The binder, an antibody Fv, covered a surface of a bacterial DUF4160 domain-containing protein that ran from β-strands bearing acidic and hydrophobic side chains, through a loop, to the lysine-rich start of a helix.

Target sequence: MFSSFDGVRIYIYPRDHNPAHFHAYYAEYEALINSRTLEIMVGELPGKQLKRVLKWAGLVQNELLDEFIRLQQL

Starting Fv: VH: EVQLVESGGGLVQPGGSLRLSCAASGFTFSKRAMHWVRQATGKGLEWVSGISFSGRASYPDSVKGRFTISRENAKNSLYLQMNSLRAGDTAVYYCARVWIGSSDSYSTFDVWGQGTTVTVSS VL: DIQMTQSPSTLSASVGDRVTITCRASQSIDDFLAWYQQKPGKAPKLLIYKASTLHSGVPSRFSGSGSGTEFTLTISSLQPDDFATYYCKQYYDSYTFGQGTKVEIK

Structure prediction before any mutation:
């Protein structure tokens, strides 16, 4: 688990597909979000949680990218 | 052309069961969250169930425990198993897909099927 | 649950009229609001999302505004094709539709 806040869980997995992305989970919702564009690639989140996730991701975008790259090298 | 086609509606007695299907075509079904929305005759729209691209289901309290949403991505198909049916479940049932777009426009239902009618009557 | 209340429930108007429909949320939903058009016997059709953004292919006579708890859908000059029922939907926390506003010919 990369981060957790407000019932949202953020994961970045080793040996995952490109482009660089993270997984966001909230209750039964899930989304894959592009770490460079911050657009949803797959799935959905409720508007409240999505707004929170995108604000957070904008603040730590370089860390998200670095962790994705690091994990593909394992 | 994007298309959603519902089937499996019919007449059923209270307490009975029915399984609805939604056949999807013209898009990558396995990447889309999907939903069921119903509408009683002369009434408004009511969200009934949602399922994530990987099968995580959600329900409002009105149907939780009685309805089960599921999907078969290999068959481009969405399902709604309805048990313990009540007169209040009588409605047209629509399947709808979630739009994938820019970060400020997803979660909106952009394509709906034409609906299948469920009538719960003694 | 977030409740969505539309007004009016029914509206009579003539071709060319400016029509305004309102939608009120029981708590703030920021701008996570969509508008749908539904004609009898047909599935709903997306008009506006994010309170004010027109969906592709929707005529420019449709516009939406608002944020927080109060929202409006405006048709600047009503056309024959616009006689329908209109629903708002919040997607801030789960999904809730308003009860609908029927726009009828006067």
């Amino acid at each position: 688990m990369f981060s957790s806040f407000d019932g949202v869980r953020i994961y970045i997995y080793p040996r995952d597909h490109n482009p660089a992305h993270f997984h966001a989970y909230y209750a039964e919702y899930e989304a894959l979000i592009n770490s460079r564009t911050l657009e949803i690639m797959v799935g959905e989140l409720p508007g409240k949680q999505l707004k929170r996730v995108l604000k957070w991701a904008g603040l730590v975008q370089n860390e998200l990218l670095d962790e994705f790259i690091r994990l593909q090298q394992l | 052309e994007v298309q959603l086609v519902e089937s499996g509606g019919g007449l059923v007695q209270p307490g009975g069961s029915l399984r609805l299907s939604c056949a999807a075509s013209g898009f990558t079904f396995s990447k889309r969250a999907m939903h069921w929305v119903r509408q009683a005759t002369g009434k408004g729209l009511e969200w009934v169930s949602g399922i994530s691209f990987s099968g995580r289901a959600s329900y409002p309290d009105s149907v939780k425990g009685r309805f089960t949403i599921s999907r078969e991505n290999a068959k481009n198909s969405l399902y709604l198993q309805m048990n313990s049916l009540r007169a209040g479940d009588t409605a047209v049932y629509y399947c709808a897909r979630v739009w994938i777009g820019s970060s400020d426009s997803y979660s909106t239902f952009d394509v709906w099927g034409q609906g299948t009618t469920v009538t719960v009557s003694s | 649950d977030i409740q969505m209340t539309q007004s009016p429930s029914t509206l009579s108007a003539s071709v060319g009229d400016r029509v305004t429909i309102t939608c009120r949320a029981s708590q703030s939903i920021d701008d996570f609001l969509a508008w749908y058009q539904q004609k009898p016997g047909k599935a709903p059709k997306l008009l506006i999302y994010k309170a004010s953004t027109l969906h592709s292919g929707v005529p420019s006579r449709f516009s939406g505004s608002g944020s927080g708890t109060e929202f409006t859908l405006t048709i600047s000059s009503l056309q024959p094709d616009d006689f329908a029922t209109y629903y708002c939907k919040q997607y801030y926390d789960s999904y809730t539709f308003g009860q609908g506003t029927k726009v009828e010919i006067k």

All structures and binding effects were computational predictions, with no experiment behind them. Each mutant was built from and compared with the reference, the leading design at that point. H: and L: mark heavy- and light-chain residues, and unprefixed residues belong to the target. Numbering is sequential along each chain rather than by an antibody scheme.

## Mutant 1: L:Tyr92

Proline in place of L:Tyr92, in CDR-L3, was predicted to diminish binding sharply and was rejected. The tyrosine had lain against Lys48 and made backbone hydrogen bonds to Gly47 and Lys48 at the helix start. The mutant could not be placed reliably, perhaps because proline's ring restricted the backbone geometry those bonds needed.

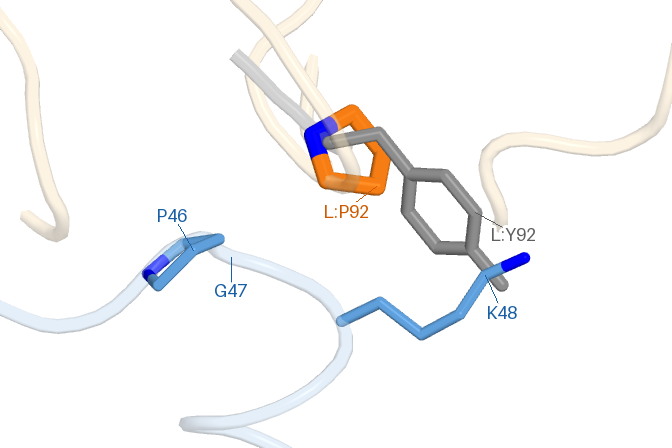
Proline in place of L:Tyr92 near Gly47 and Lys48, with the old side chain gray, the new one orange and target residues blue. In every panel, a dashed line is a polar contact in that particular model; the text goes by what most predictions agree on, which may be fewer bonds.

## Mutant 2: H:Phe53 and H:Ser54

With tyrosine in place of both H:Phe53 and H:Ser54, in CDR-H2, predicted binding fell steeply, and the pair was dropped. The phenylalanine had rested on Glu30, Leu32, Val42 and Gly43, while the serine hydrogen-bonded to Glu30. No dependable arrangement emerged for the mutant. Crowding was plausible, but neither mutation could be blamed individually.

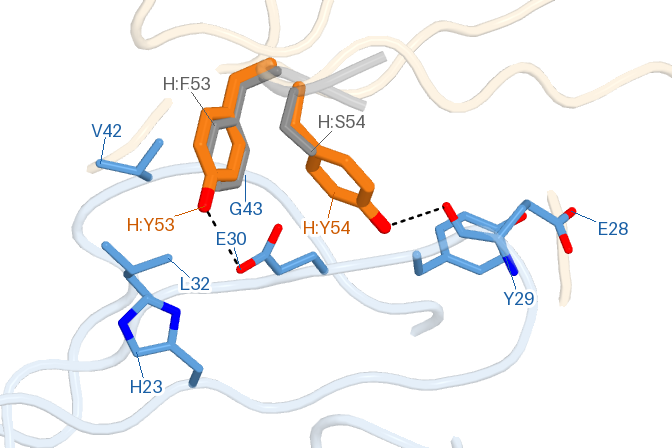
Tyrosines in place of H:Phe53 and H:Ser54, with Glu30, Leu32, Val42 and Gly43.

## Mutant 3: H:Val98 and L:Phe32

Isoleucine in place of H:Val98 (CDR-H3), with valine in place of L:Phe32 (CDR-L1), left predicted binding about level, and the reference stood. The isoleucine still met Glu44. The smaller L:Val32 kept Gly47 but lost Lys51, which instead contacted H:Tyr106 and formed a salt bridge with L:Asp31. These gains may have offset the losses, which included H:Tyr106's contact with Leu50.

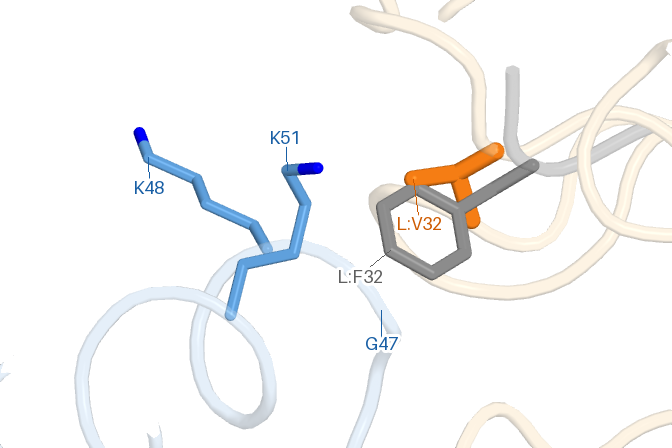
Valine in place of L:Phe32, with Gly47, Lys48 and Lys51.

## Mutant 4: L:Tyr95

Isoleucine in place of L:Tyr95, in CDR-L3, was predicted to diminish binding and was not kept. The tyrosine had hydrogen-bonded to Glu44 in the target's loop, whereas isoleucine, with no polar group, made no lasting contact. H:Ser107 gained a hydrogen bond to Glu44, apparently without making up the difference.

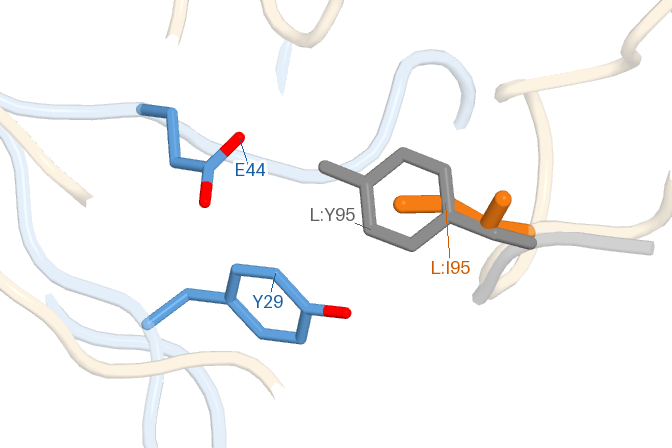
Isoleucine in place of L:Tyr95, with Tyr29 and Glu44.

## Mutant 5: H:Tyr106 and L:Tyr95

Asparagine in place of H:Tyr106 (CDR-H3), together with histidine in place of L:Tyr95, was predicted to boost binding greatly, and this mutant became the reference. The asparagine kept the tyrosine's contacts with Ile40 and Leu50, reached Glu44, and added hydrogen bonds to the backbone of Gly43 and Leu45. Its compact amide, both donor and acceptor, seemed suited to the exposed loop backbone.

L:His95 only grazed Glu44, but H:Ser107 hydrogen-bonded to it, and H:Gly101 formed a backbone hydrogen bond with Ile40. The contacts pointed toward the asparagine, although neither mutation was tested alone.

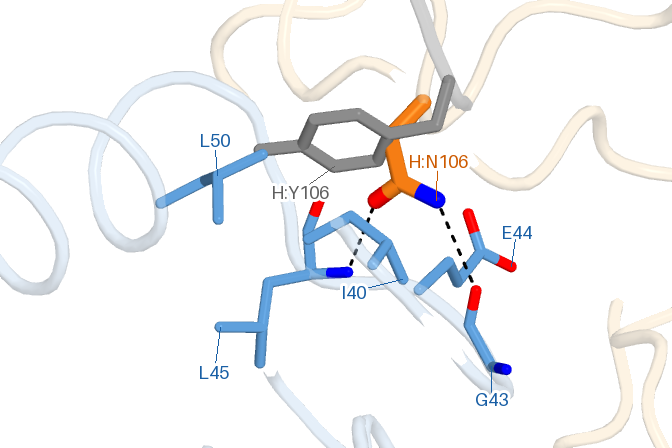
Asparagine in place of H:Tyr106, with Ile40, Gly43, Glu44, Leu45 and Leu50.

## Mutant 6: H:Ile100

Valine in place of H:Ile100, in CDR-H3, made little difference to predicted binding and was not adopted. Contact shifted along the strand from Val42 to Ile40 and Met41. H:Ser103 gained hydrogen bonds to Leu38 and Glu39, while the backbone bonds from H:Gly101 to Ile40 and H:Lys31 to Gly43 disappeared, suggesting an even trade.

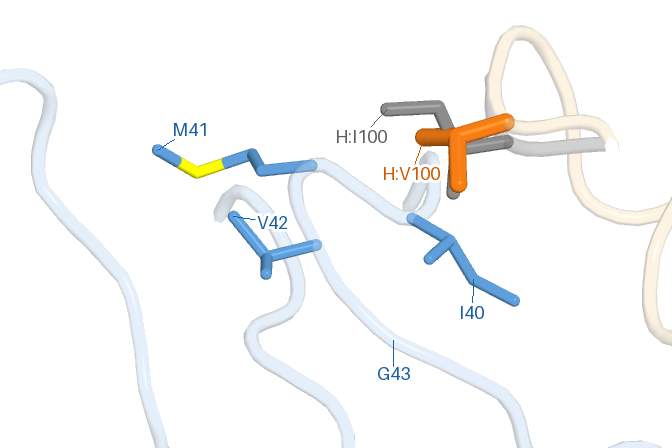
Valine in place of H:Ile100, with Ile40, Met41 and Val42.

## Mutant 7: H:Ser54

Leucine in place of H:Ser54 was predicted to diminish binding, so the serine stayed. Leucine lay against Glu30 but could not replace the hydroxyl's hydrogen bond. H:Ser52 also lost its packing with Glu30, and H:Lys31 parted from Val42 and Gly43. A bulky nonpolar group appeared to be a poor neighbor for this carboxylate.

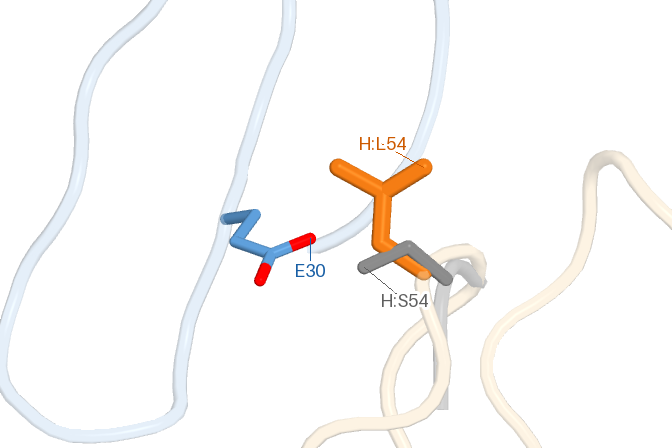
Leucine in place of H:Ser54, beside Glu30.

## Mutant 8: L:Asp30 and L:Tyr91

Tyrosine in place of L:Asp30 (CDR-L1), with aspartate in place of L:Tyr91 (CDR-L3), was predicted to diminish binding severely, and both were discarded. The salt bridge from L:Asp30 to Lys51 gave way to simple packing. L:Asp91 retained the backbone bond to Gly47, but H:Lys31 and H:Gly101 lost theirs to the target. The missing charge pair may have mattered, as may the removal of a ring supporting the antibody's loops; the two were not separated.

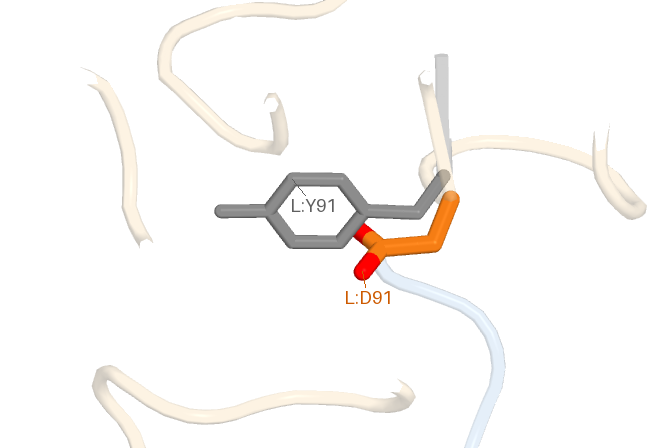
Aspartate in place of L:Tyr91, with no target residue near enough to be drawn.

## Mutant 9: H:Arg56

Lysine in place of H:Arg56, in CDR-H2, was predicted to boost binding and was carried forward in a new reference. The arginine had touched Glu28 and formed a salt bridge with Glu30. Lysine lay against both glutamates without that bridge and remained near the like-charged Arg9, so the contacts did not explain the gain.

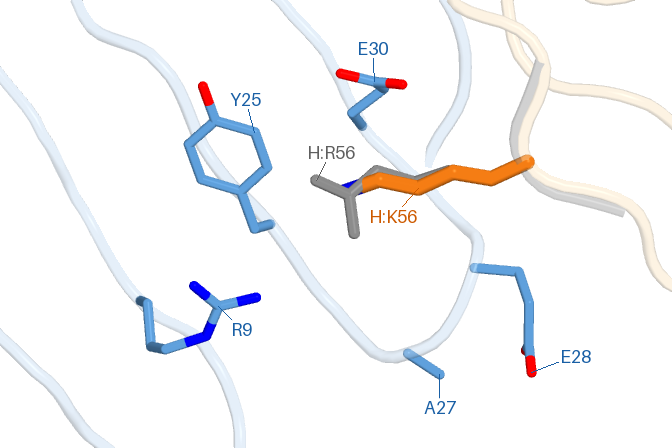
Lysine in place of H:Arg56, with Arg9, Glu28 and Glu30.

## Mutant 10: H:Ser107

Glycine in place of H:Ser107, in CDR-H3, was also predicted to boost binding, and the reference was updated again. The serine had hydrogen-bonded to Glu44 and the Leu45 backbone, whereas glycine hardly reached Glu44. H:Ala33 lost contact with that glutamate too. Extra room or backbone freedom beside H:Asn106 may have helped, but no new contact accounted for the result.

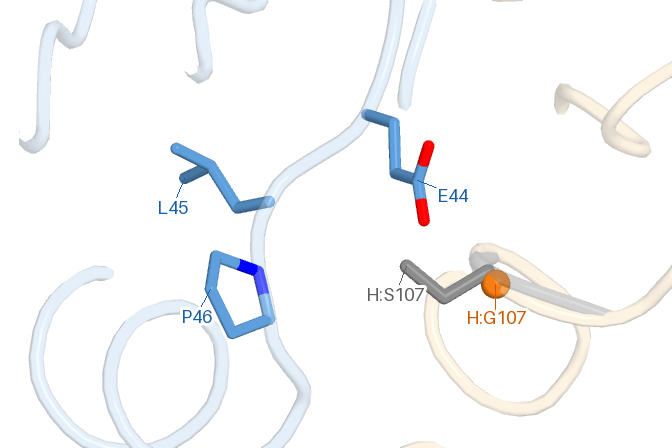
Glycine in place of H:Ser107, with Glu44, Leu45 and Pro46.

## Mutant 11: H:Ser52

Lysine in place of H:Ser52, in CDR-H2, caused a large drop in predicted binding and was rejected. The serine had sat against Glu30 and hydrogen-bonded to it. Despite its complementary charge, lysine formed no salt bridge and lay against Glu28 and Tyr29 instead, while H:Asn106 lost Leu50. The site probably lacked room for a long side chain.

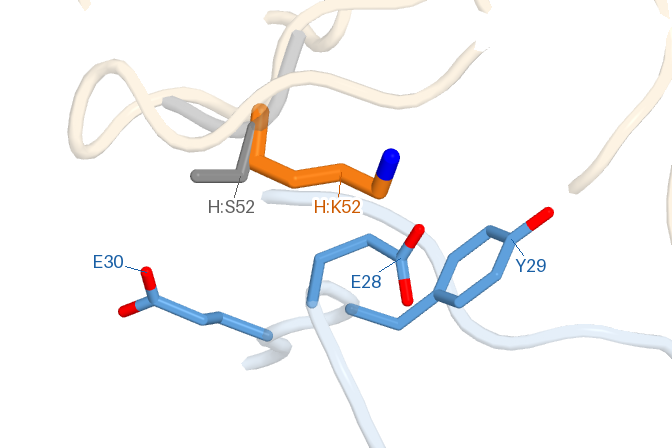
Lysine in place of H:Ser52, with Glu28, Tyr29 and Glu30.

## Mutant 12: H:Lys31 and H:Lys56

Asparagine in place of H:Lys31 (CDR-H1), with arginine in place of H:Lys56, left predicted binding essentially unchanged, and neither was retained. The asparagine preserved the Val42 contact and the backbone bond to Gly43. Arginine regained the Glu30 salt bridge and touched Tyr25. Lysine's earlier advantage may have depended on context or been offset by the asparagine.

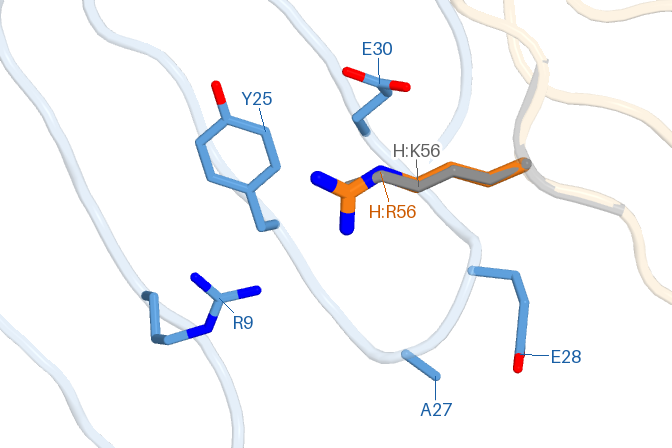
Arginine in place of H:Lys56, with Arg9, Tyr25, Glu28 and Glu30.

## Mutant 13: H:Ser102

Tyrosine in place of H:Ser102, in CDR-H3, had no clear effect on predicted binding and was set aside. The serine had only brushed Ile40, and the ring found no stable partner. H:Ser103 moved from Leu50 to Ile40 and H:Ile100 lost Val42, a rearrangement with no apparent net cost.

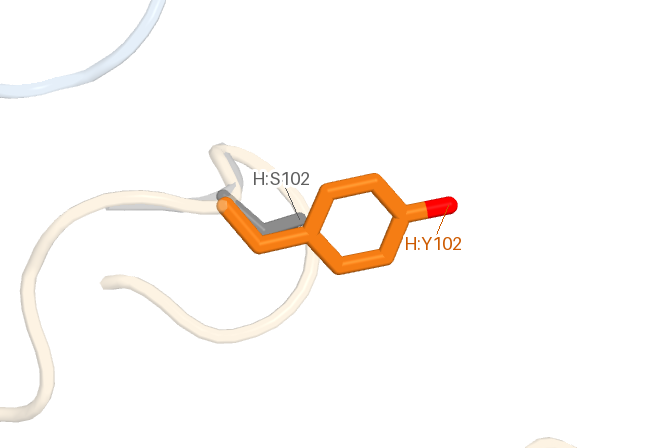
Tyrosine in place of H:Ser102, with no target residue within drawing range.

## Mutant 14: H:Ser30

Predicted binding held steady with valine in place of H:Ser30, in CDR-H1, and the reference was unchanged. Both residues made only marginal contact with Val42, so the added hydrophobic surface probably lay too far out to contribute.

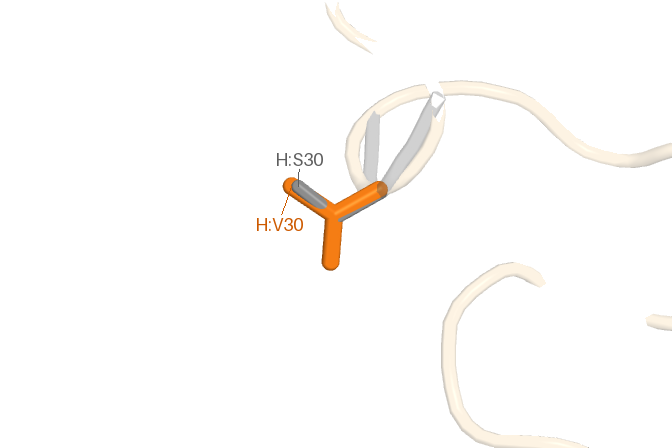
Valine in place of H:Ser30, with no target residue close enough to appear.

## Mutant 15: H:Ser52

Histidine in place of H:Ser52 was predicted to diminish binding drastically and was dropped. The serine had hydrogen-bonded to Glu30, but the mutant's position on the target was too uncertain to assign contacts. Together with the lysine result, this suggested that polarity was insufficient here without small size.

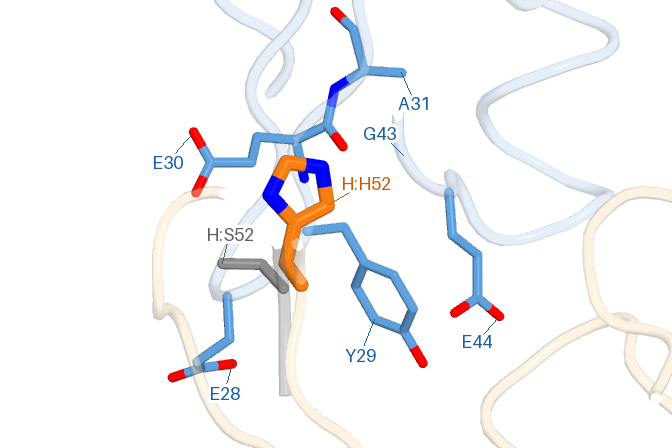
Histidine in place of H:Ser52, overlaid on the earlier design's pose, with Glu28, Tyr29 and Glu30.

## Mutant 16: L:Tyr92

Histidine in place of L:Tyr92 was predicted to leave binding much as it was, and the tyrosine remained. Histidine kept the backbone bonds to Gly47 and Lys48 and still lay against Lys48. Set beside the proline result, this implied that backbone geometry mattered more than the particular ring.

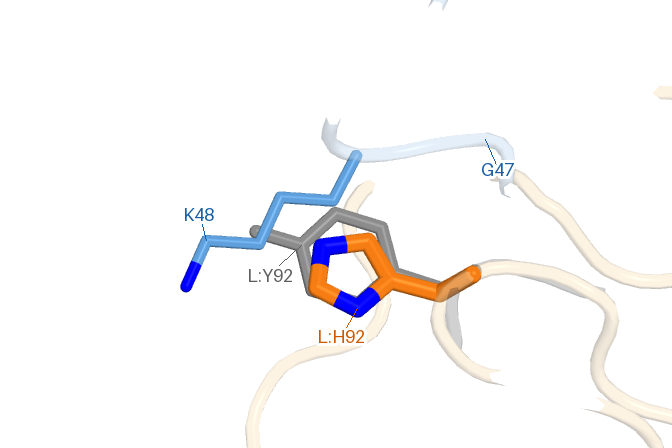
Histidine in place of L:Tyr92, with Gly47 and Lys48.

## The final design and the target's preferences

Mutant 10 was the best design overall, carrying H:Lys56, H:Asn106, H:Gly107 and L:His95. It was predicted to bind far better than the starting Fv, with a confidently modelled interface.

Final Fv: VH: EVQLVESGGGLVQPGGSLRLSCAASGFTFSKRAMHWVRQATGKGLEWVSGISFSGKASYPDSVKGRFTISRENAKNSLYLQMNSLRAGDTAVYYCARVWIGSSDSNGTFDVWGQGTTVTVSS VL: DIQMTQSPSTLSASVGDRVTITCRASQSIDDFLAWYQQKPGKAPKLLIYKASTLHSGVPSRFSGSGSGTEFTLTISSLQPDDFATYYCKQYYDSHTFGQGTKVEIK

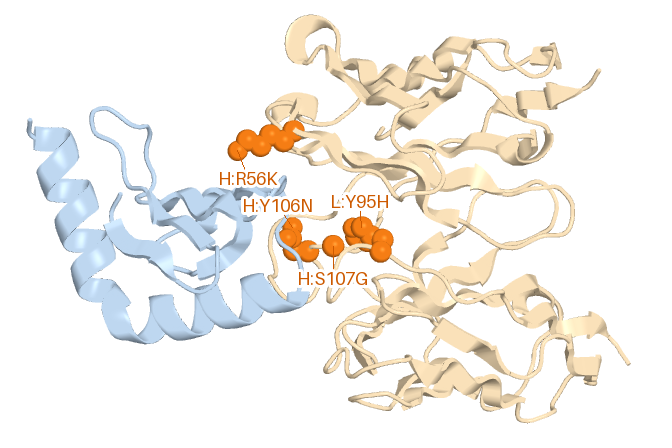
The final complex, with the target pale blue, the binder pale orange and side chains differing from the start as orange spheres.

On the strands, the predictions favored small hydrogen-bonding side chains at H:52 and H:54 for Glu30, beside H:Phe53 covering Leu32 and Val42. Lysine was preferred at H:56, though arginine was tolerated in one double mutant. Either isoleucine or valine served at H:100.

Along the loop, they favored a compact amide at H:106 for the Gly43 and Leu45 backbone, with glycine at H:107. Glu44 appeared to want polar partners, and in the final model both H:His35 and L:His95 hydrogen-bonded to it. At the helix, the favored design kept backbone bonds from L:91 and L:92 to the Gly47–Lys48 stretch, and an acidic L:30 facing Lys51.

The predictions argued against bulk at H:52 or H:54, isoleucine at L:95, proline at L:92, and the paired replacement of L:Asp30 and L:Tyr91. Larger side chains at the peripheral H:30 and H:102 offered no predicted benefit.